Researcher: Which surface does this minibinder cover on its target, an Acinetobacter integrase DNA-binding domain-containing protein?

The target sequence is: MLSDAQVRKIKPLDKKKRYADEKGLYLEVTPSGGRFWRLKYRFNGRESTLTIGSYPEISLAQARRARDEARIQLYSNIDPNAVKNQRLQQIEPYRVCRRLFYLS

The starting binder is: MLKELLKELKKHIKPGYKKKKSKKLIKIIQEIFDAESPDDMAMHGIYLLIKIQKYTKEEVLYASYYVLKNQKKINKRVLKFLKYTMEKVLNQ

Modeller: It covers a set of strands bearing the target's T30, F36 and R38, and a largely hydrophobic helical face running from E92 to Y102. All structures and binding outcomes here come from computation, not measurement.

Researcher: Call the best binder so far the template, and compare each mutant with it. What does M43G do?

Modeller: It is expected to reduce affinity sharply. M43, in binder helix 3, rests against the target's F36, R38 and T51, and the mutant has no reliable placement. Glycine probably empties that site and may loosen the helix.

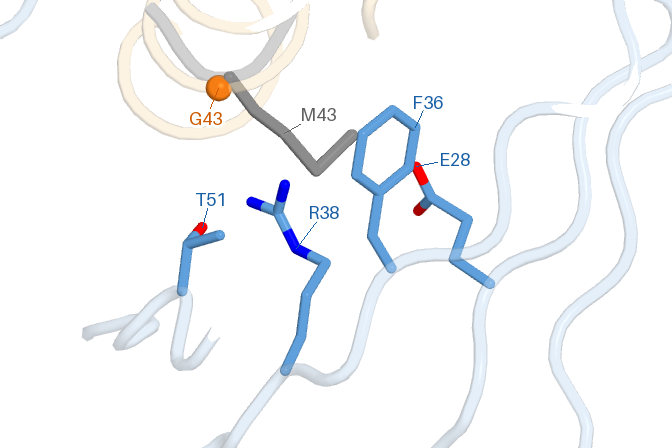
M43G is shown with the old side chain in gray, the new residue in orange, and target residues E28, F36, R38 and T51 in blue. Only one of the repeated predictions is pictured each time, with dashes for its possible hydrogen bonds; a bond that most other predictions lack is treated as absent in the text.

Researcher: And M41L?

Modeller: Predicted binding is far weaker. M41, also in helix 3, meets the target's F101, but with leucine the binding mode is uncertain. A branched side chain may fit less well than flexible methionine.

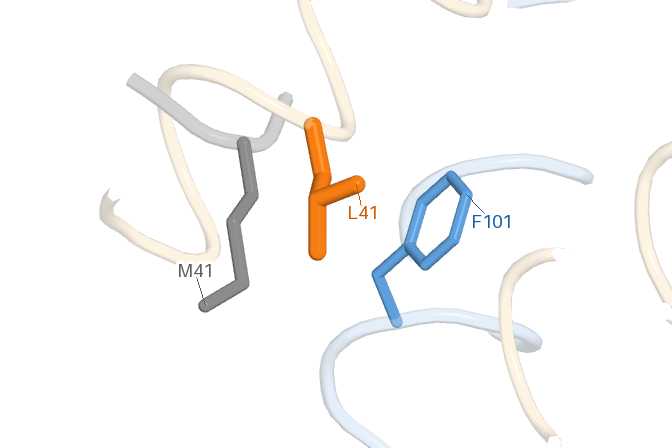
M41L is shown beside target F101.

Researcher: What about K80Y?

Modeller: That replacement is predicted to be very damaging. K80, in helix 5, only grazes target L100, so its contacts don't explain why the mutant lacks a dependable fit.

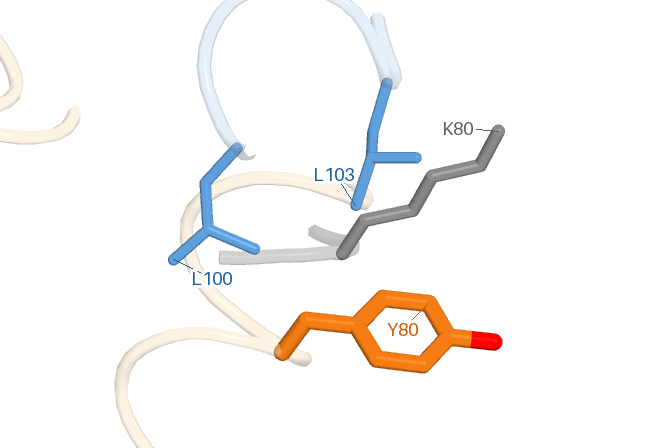
K80Y appears with target L100 and L103.

Researcher: How does D39Y fare?

Modeller: Predicted binding is much weaker. D39, early in helix 3, touches and hydrogen-bonds to target Y102. No convincing complex emerges with tyrosine, whose ring may be too bulky here.

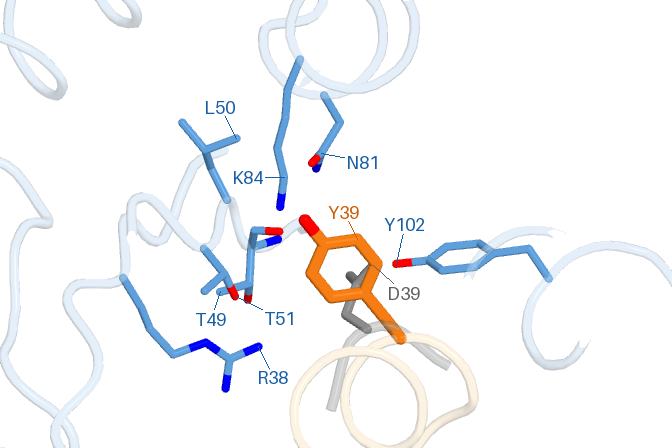
D39Y is overlaid on the template pose near target R38, T49 and Y102.

Researcher: And D39I?

Modeller: It too is expected to reduce affinity greatly, leaving the binder's position unresolved. Isoleucine's side chain cannot reproduce the hydrogen bond to target Y102, so polarity may matter alongside size.

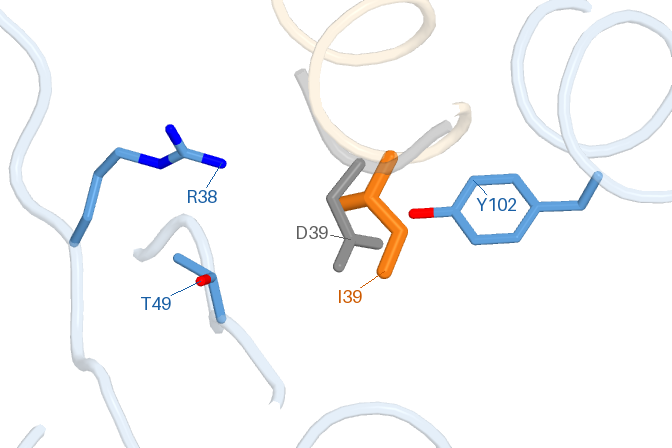
D39I is overlaid on the template pose beside target R38, T49 and Y102.

Researcher: What about D40Y, I46V and K88I together?

Modeller: The combination is predicted to be severely damaging. In the template, D40 and K88 form salt bridges with target R38 and E92 respectively, while I46 lies against target P93, Y94 and C97. The mutant cannot be placed reliably. Losing both charge pairs is a plausible cause, though no replacement is isolated.

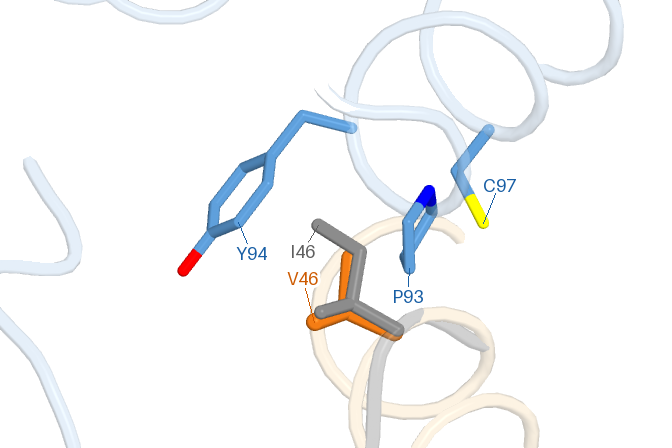
I46V is overlaid on the template pose with target P93, Y94 and C97.

Researcher: And D39S?

Modeller: It is expected to enhance affinity. Serine still touches target Y102 but trades that hydrogen bond for side-chain and backbone bonds to target R38. Elsewhere, binder A42 gains contact with target C97 and F101, while binder P38 and M43 lose target Y102 and T51 respectively. Given tyrosine and isoleucine, a small polar residue seems to suit this position. This mutant becomes the template.

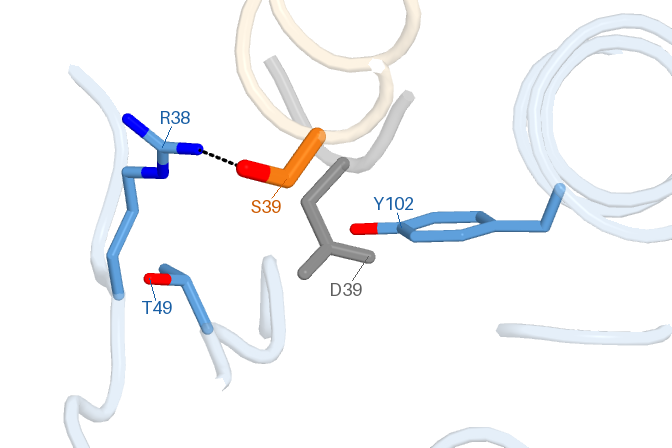
D39S is shown with target R38, T49 and Y102.

Researcher: What does I46E do?

Modeller: Predicted binding is stronger, and the replacement is kept. Glutamate retains this helix 3 position's contacts with target Y94 and C97 but gives up F36 and P93. Binder P38 and M43 recover their lost contacts, while S39 loses its backbone bond to target R38 and its packing against Y102. A small shift in seating may help, but the contacts offer no clear explanation.

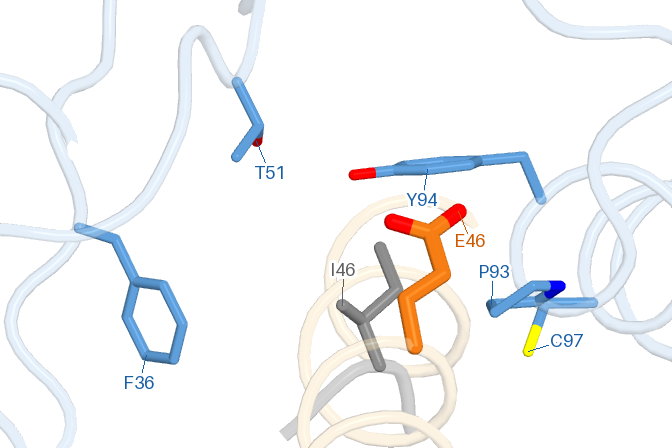
I46E appears among target F36, P93, Y94 and C97.

Researcher: And M41D?

Modeller: It is predicted to be highly damaging, with no trustworthy bound arrangement. Putting a charge where methionine meets target F101 is probably costly. Since leucine also fares badly, shape seems to count as well as hydrophobicity.

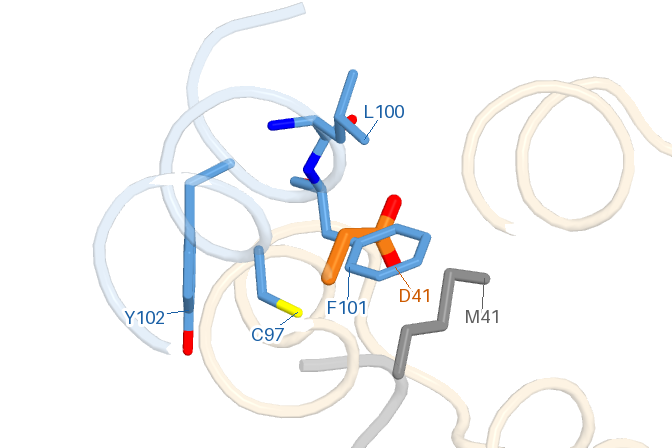
M41D is overlaid on the template pose near target C97, L100, F101 and Y102.

Researcher: How about L49H, R77N and Y84R?

Modeller: Together they are expected to reduce affinity greatly. H49 keeps leucine's contact with target P93 and adds a hydrogen bond to its backbone. In helix 5, N77 still touches target F101 but loses arginine's bonds to the F101 and S104 backbones. R84 gives up tyrosine's contacts with target E92 and V96 and sits near the like-charged target R99. These costs may outweigh the gains, which include a salt bridge from binder E46 to target R98.

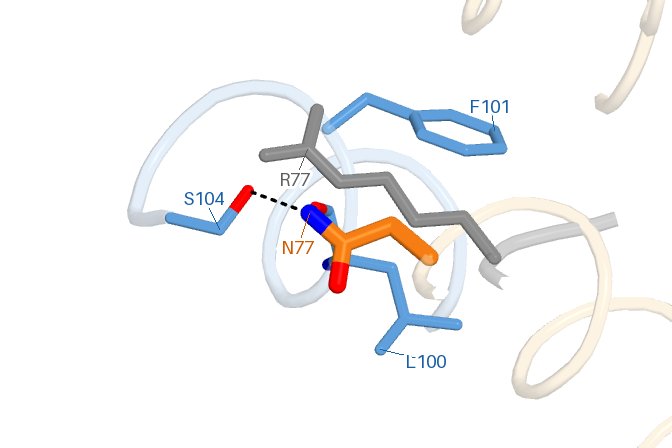
R77N is shown with target L100, F101 and S104.

Researcher: And R77Y?

Modeller: Predicted binding is far weaker. Tyrosine lies against target F101 and S104 without bonding to their backbones. This suggests that arginine's hydrogen bonds at the end of the target helix matter beyond simple contact.

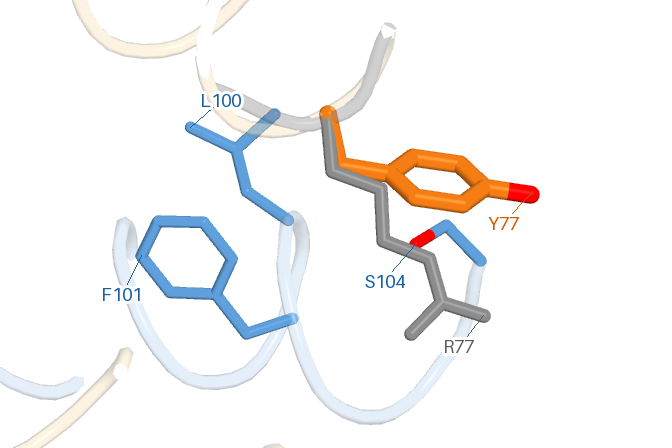
R77Y appears beside target L100, F101 and S104.

Researcher: What does M43I do?

Modeller: A large reduction in affinity is expected. Isoleucine keeps target F36 and T51 but misses R38, and binder S39 also loses its hydrogen bond to that arginine. Together with the glycine result, this points to a need for methionine's reach.

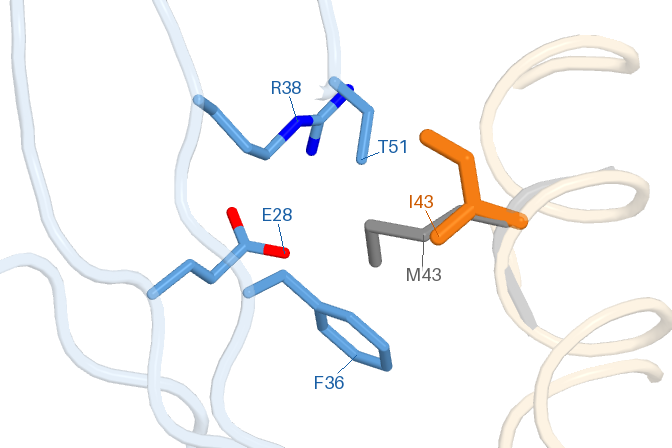
M43I is shown among target E28, F36, R38 and T51.

Researcher: What about E36K, H44F and I50W?

Modeller: The set is predicted to be advantageous, and all three enter the template. In helix 3, F44 keeps histidine's contact with target T30 and adds F36. W50 spans target I91, P93 and Y94, where isoleucine meets only P93. Loop position 36 of the binder has no steady target contact before or after. Broader aromatic packing is a plausible reason, but the credit cannot be divided.

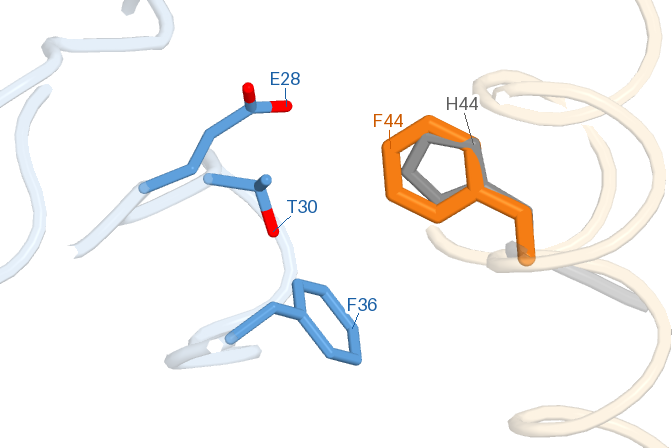
H44F appears with target E28, T30 and F36.

Researcher: And K88Y?

Modeller: Predicted binding is much weaker, and the binder's placement becomes uncertain. Tyrosine cannot replace the salt bridge from helix 5 to target E92, so the positive charge probably matters.

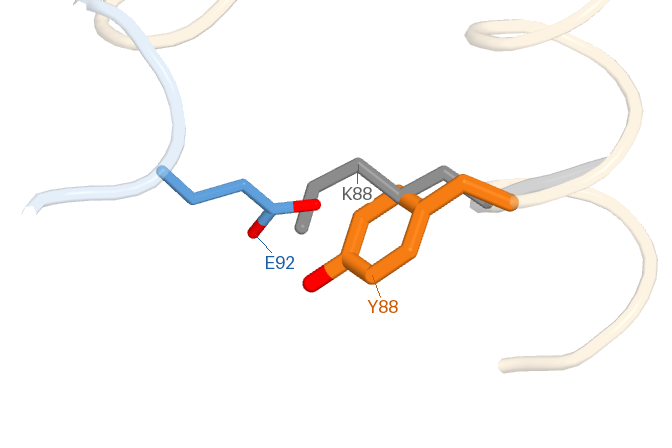
K88Y is overlaid on the template pose beside target E92.

Researcher: How do K24F, P38M and Y47V fare?

Modeller: They are predicted to be very damaging together. In the template, K24 in helix 2 brushes target S32, P38 meets target Y102, and Y47 covers target G34 and F36. The mutant has no dependable fit. Valine may cover that strand poorly, though either other replacement could contribute.

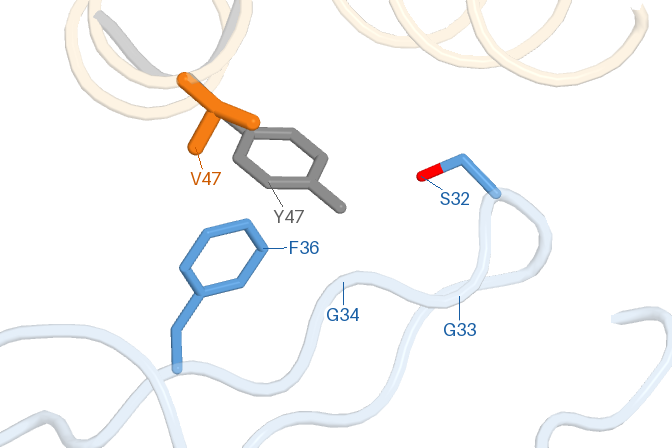
Y47V is overlaid on the template pose near target S32, G33, G34 and F36.

Researcher: And F81W?

Modeller: It is expected to reduce affinity steeply. F81, in helix 5, nestles among target C97, L100 and F101. Tryptophan yields no convincing complex, perhaps because its larger ring overfills that hydrophobic site.

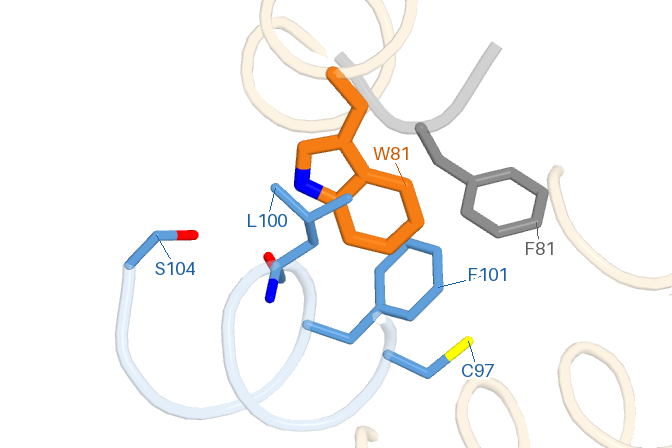
F81W is overlaid on the template pose among target C97, L100 and F101.

Researcher: What about L49K?

Modeller: Predicted binding is far weaker, with the binding mode unresolved. L49, in helix 3, touches target P93 and V96, a nonpolar patch that probably cannot compensate for burying lysine's charge.

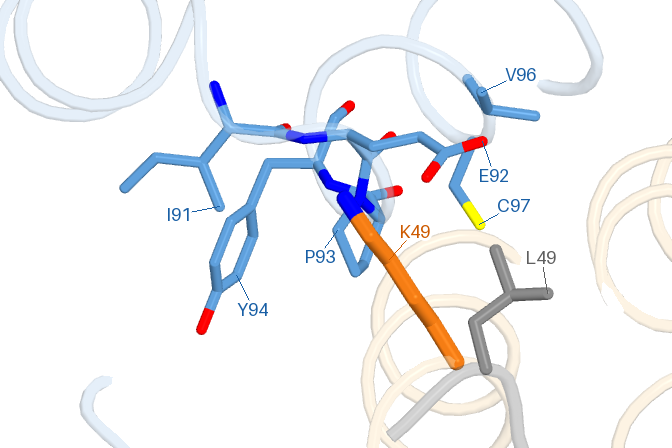
L49K is overlaid on the template pose near target E92, P93 and V96.

Researcher: And E31N, T56G and Y84F?

Modeller: This mutant is expected to reduce affinity greatly. The template's E31, in helix 2, hydrogen-bonds to target T30 and S32, its Y84 bonds to target E92, and its loop residue T56 has no lasting target contact. No reliable placement remains. Phenylalanine lacks the hydroxyl and asparagine is shorter and neutral, so both polar links may suffer, but the effects are not separable.

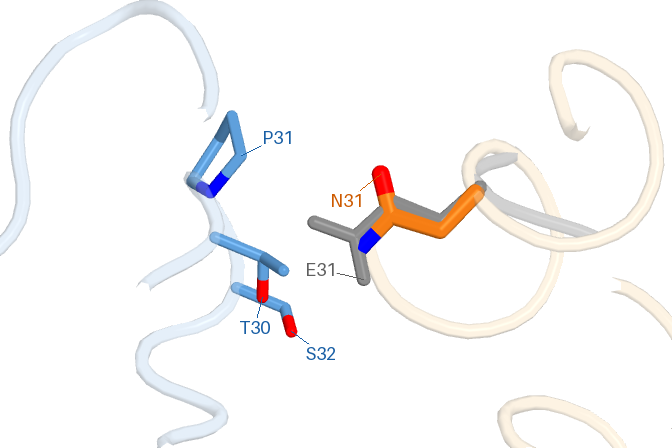
E31N is overlaid on the template pose beside target T30, P31 and S32.

Researcher: What about I28K, A42S and Y47F?

Modeller: The combination is predicted to be severely damaging. The template's I28 skims target S32, its A42 meets target Y102, and its Y47 lies over target G34 and F36. The mutant's fit is uncertain. Added polarity at positions 28 and 42 might disturb packing, but the contacts single out no cause.

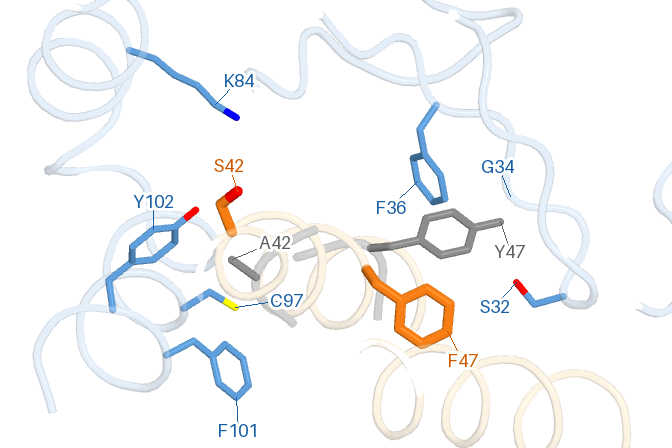
A42S and Y47F are overlaid on the template pose with target G34, F36, F101 and Y102.

Researcher: Which design is best overall?

Modeller: The one carrying E36K, D39S, H44F, I46E and I50W. Its predicted binding is far stronger than the starting binder's, and its interface is modelled with confidence.

Its sequence is: MLKELLKELKKHIKPGYKKKKSKKLIKIIQEIFDAKSPSDMAMFGEYLLWKIQKYTKEEVLYASYYVLKNQKKINKRVLKFLKYTMEKVLNQ

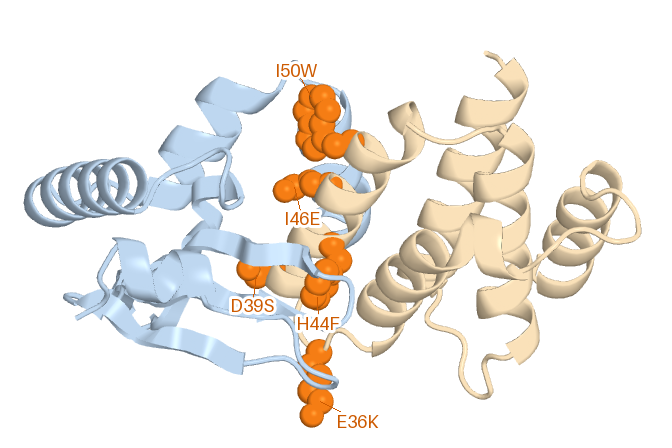
The whole final complex shows the target in pale blue and the binder in pale orange, with side chains that differ from the start as orange spheres.

Researcher: So what does this target want from a binder?

Modeller: The predictions favor closely fitted hydrophobic side chains on helices 3 and 5. Over the target's strands, that means a long methionine at binder position 43, with aromatics at 44 and 47. Along the target's helix, it means the binder's M41, L49, W50 and F81, though glutamate is preferred to isoleucine at 46.

They also favor polar links around this core: a small serine at 39 and an acid at 40 for target R38, glutamate at 31 for target T30 and S32, arginine at 77 for the target's F101 backbone, and tyrosine at 84 and lysine at 88 for target E92. Support for positions 31, 40, 44, 47, 50 and 84 comes only from contacts and combined replacements.

The predictions argue against bulky or nonpolar residues at 39, aspartate at 41, lysine at 49, shorter side chains at 43, a larger ring at 81, and tyrosine at 77, 80 or 88. Even a conservative replacement such as M41L can be very damaging to predicted binding.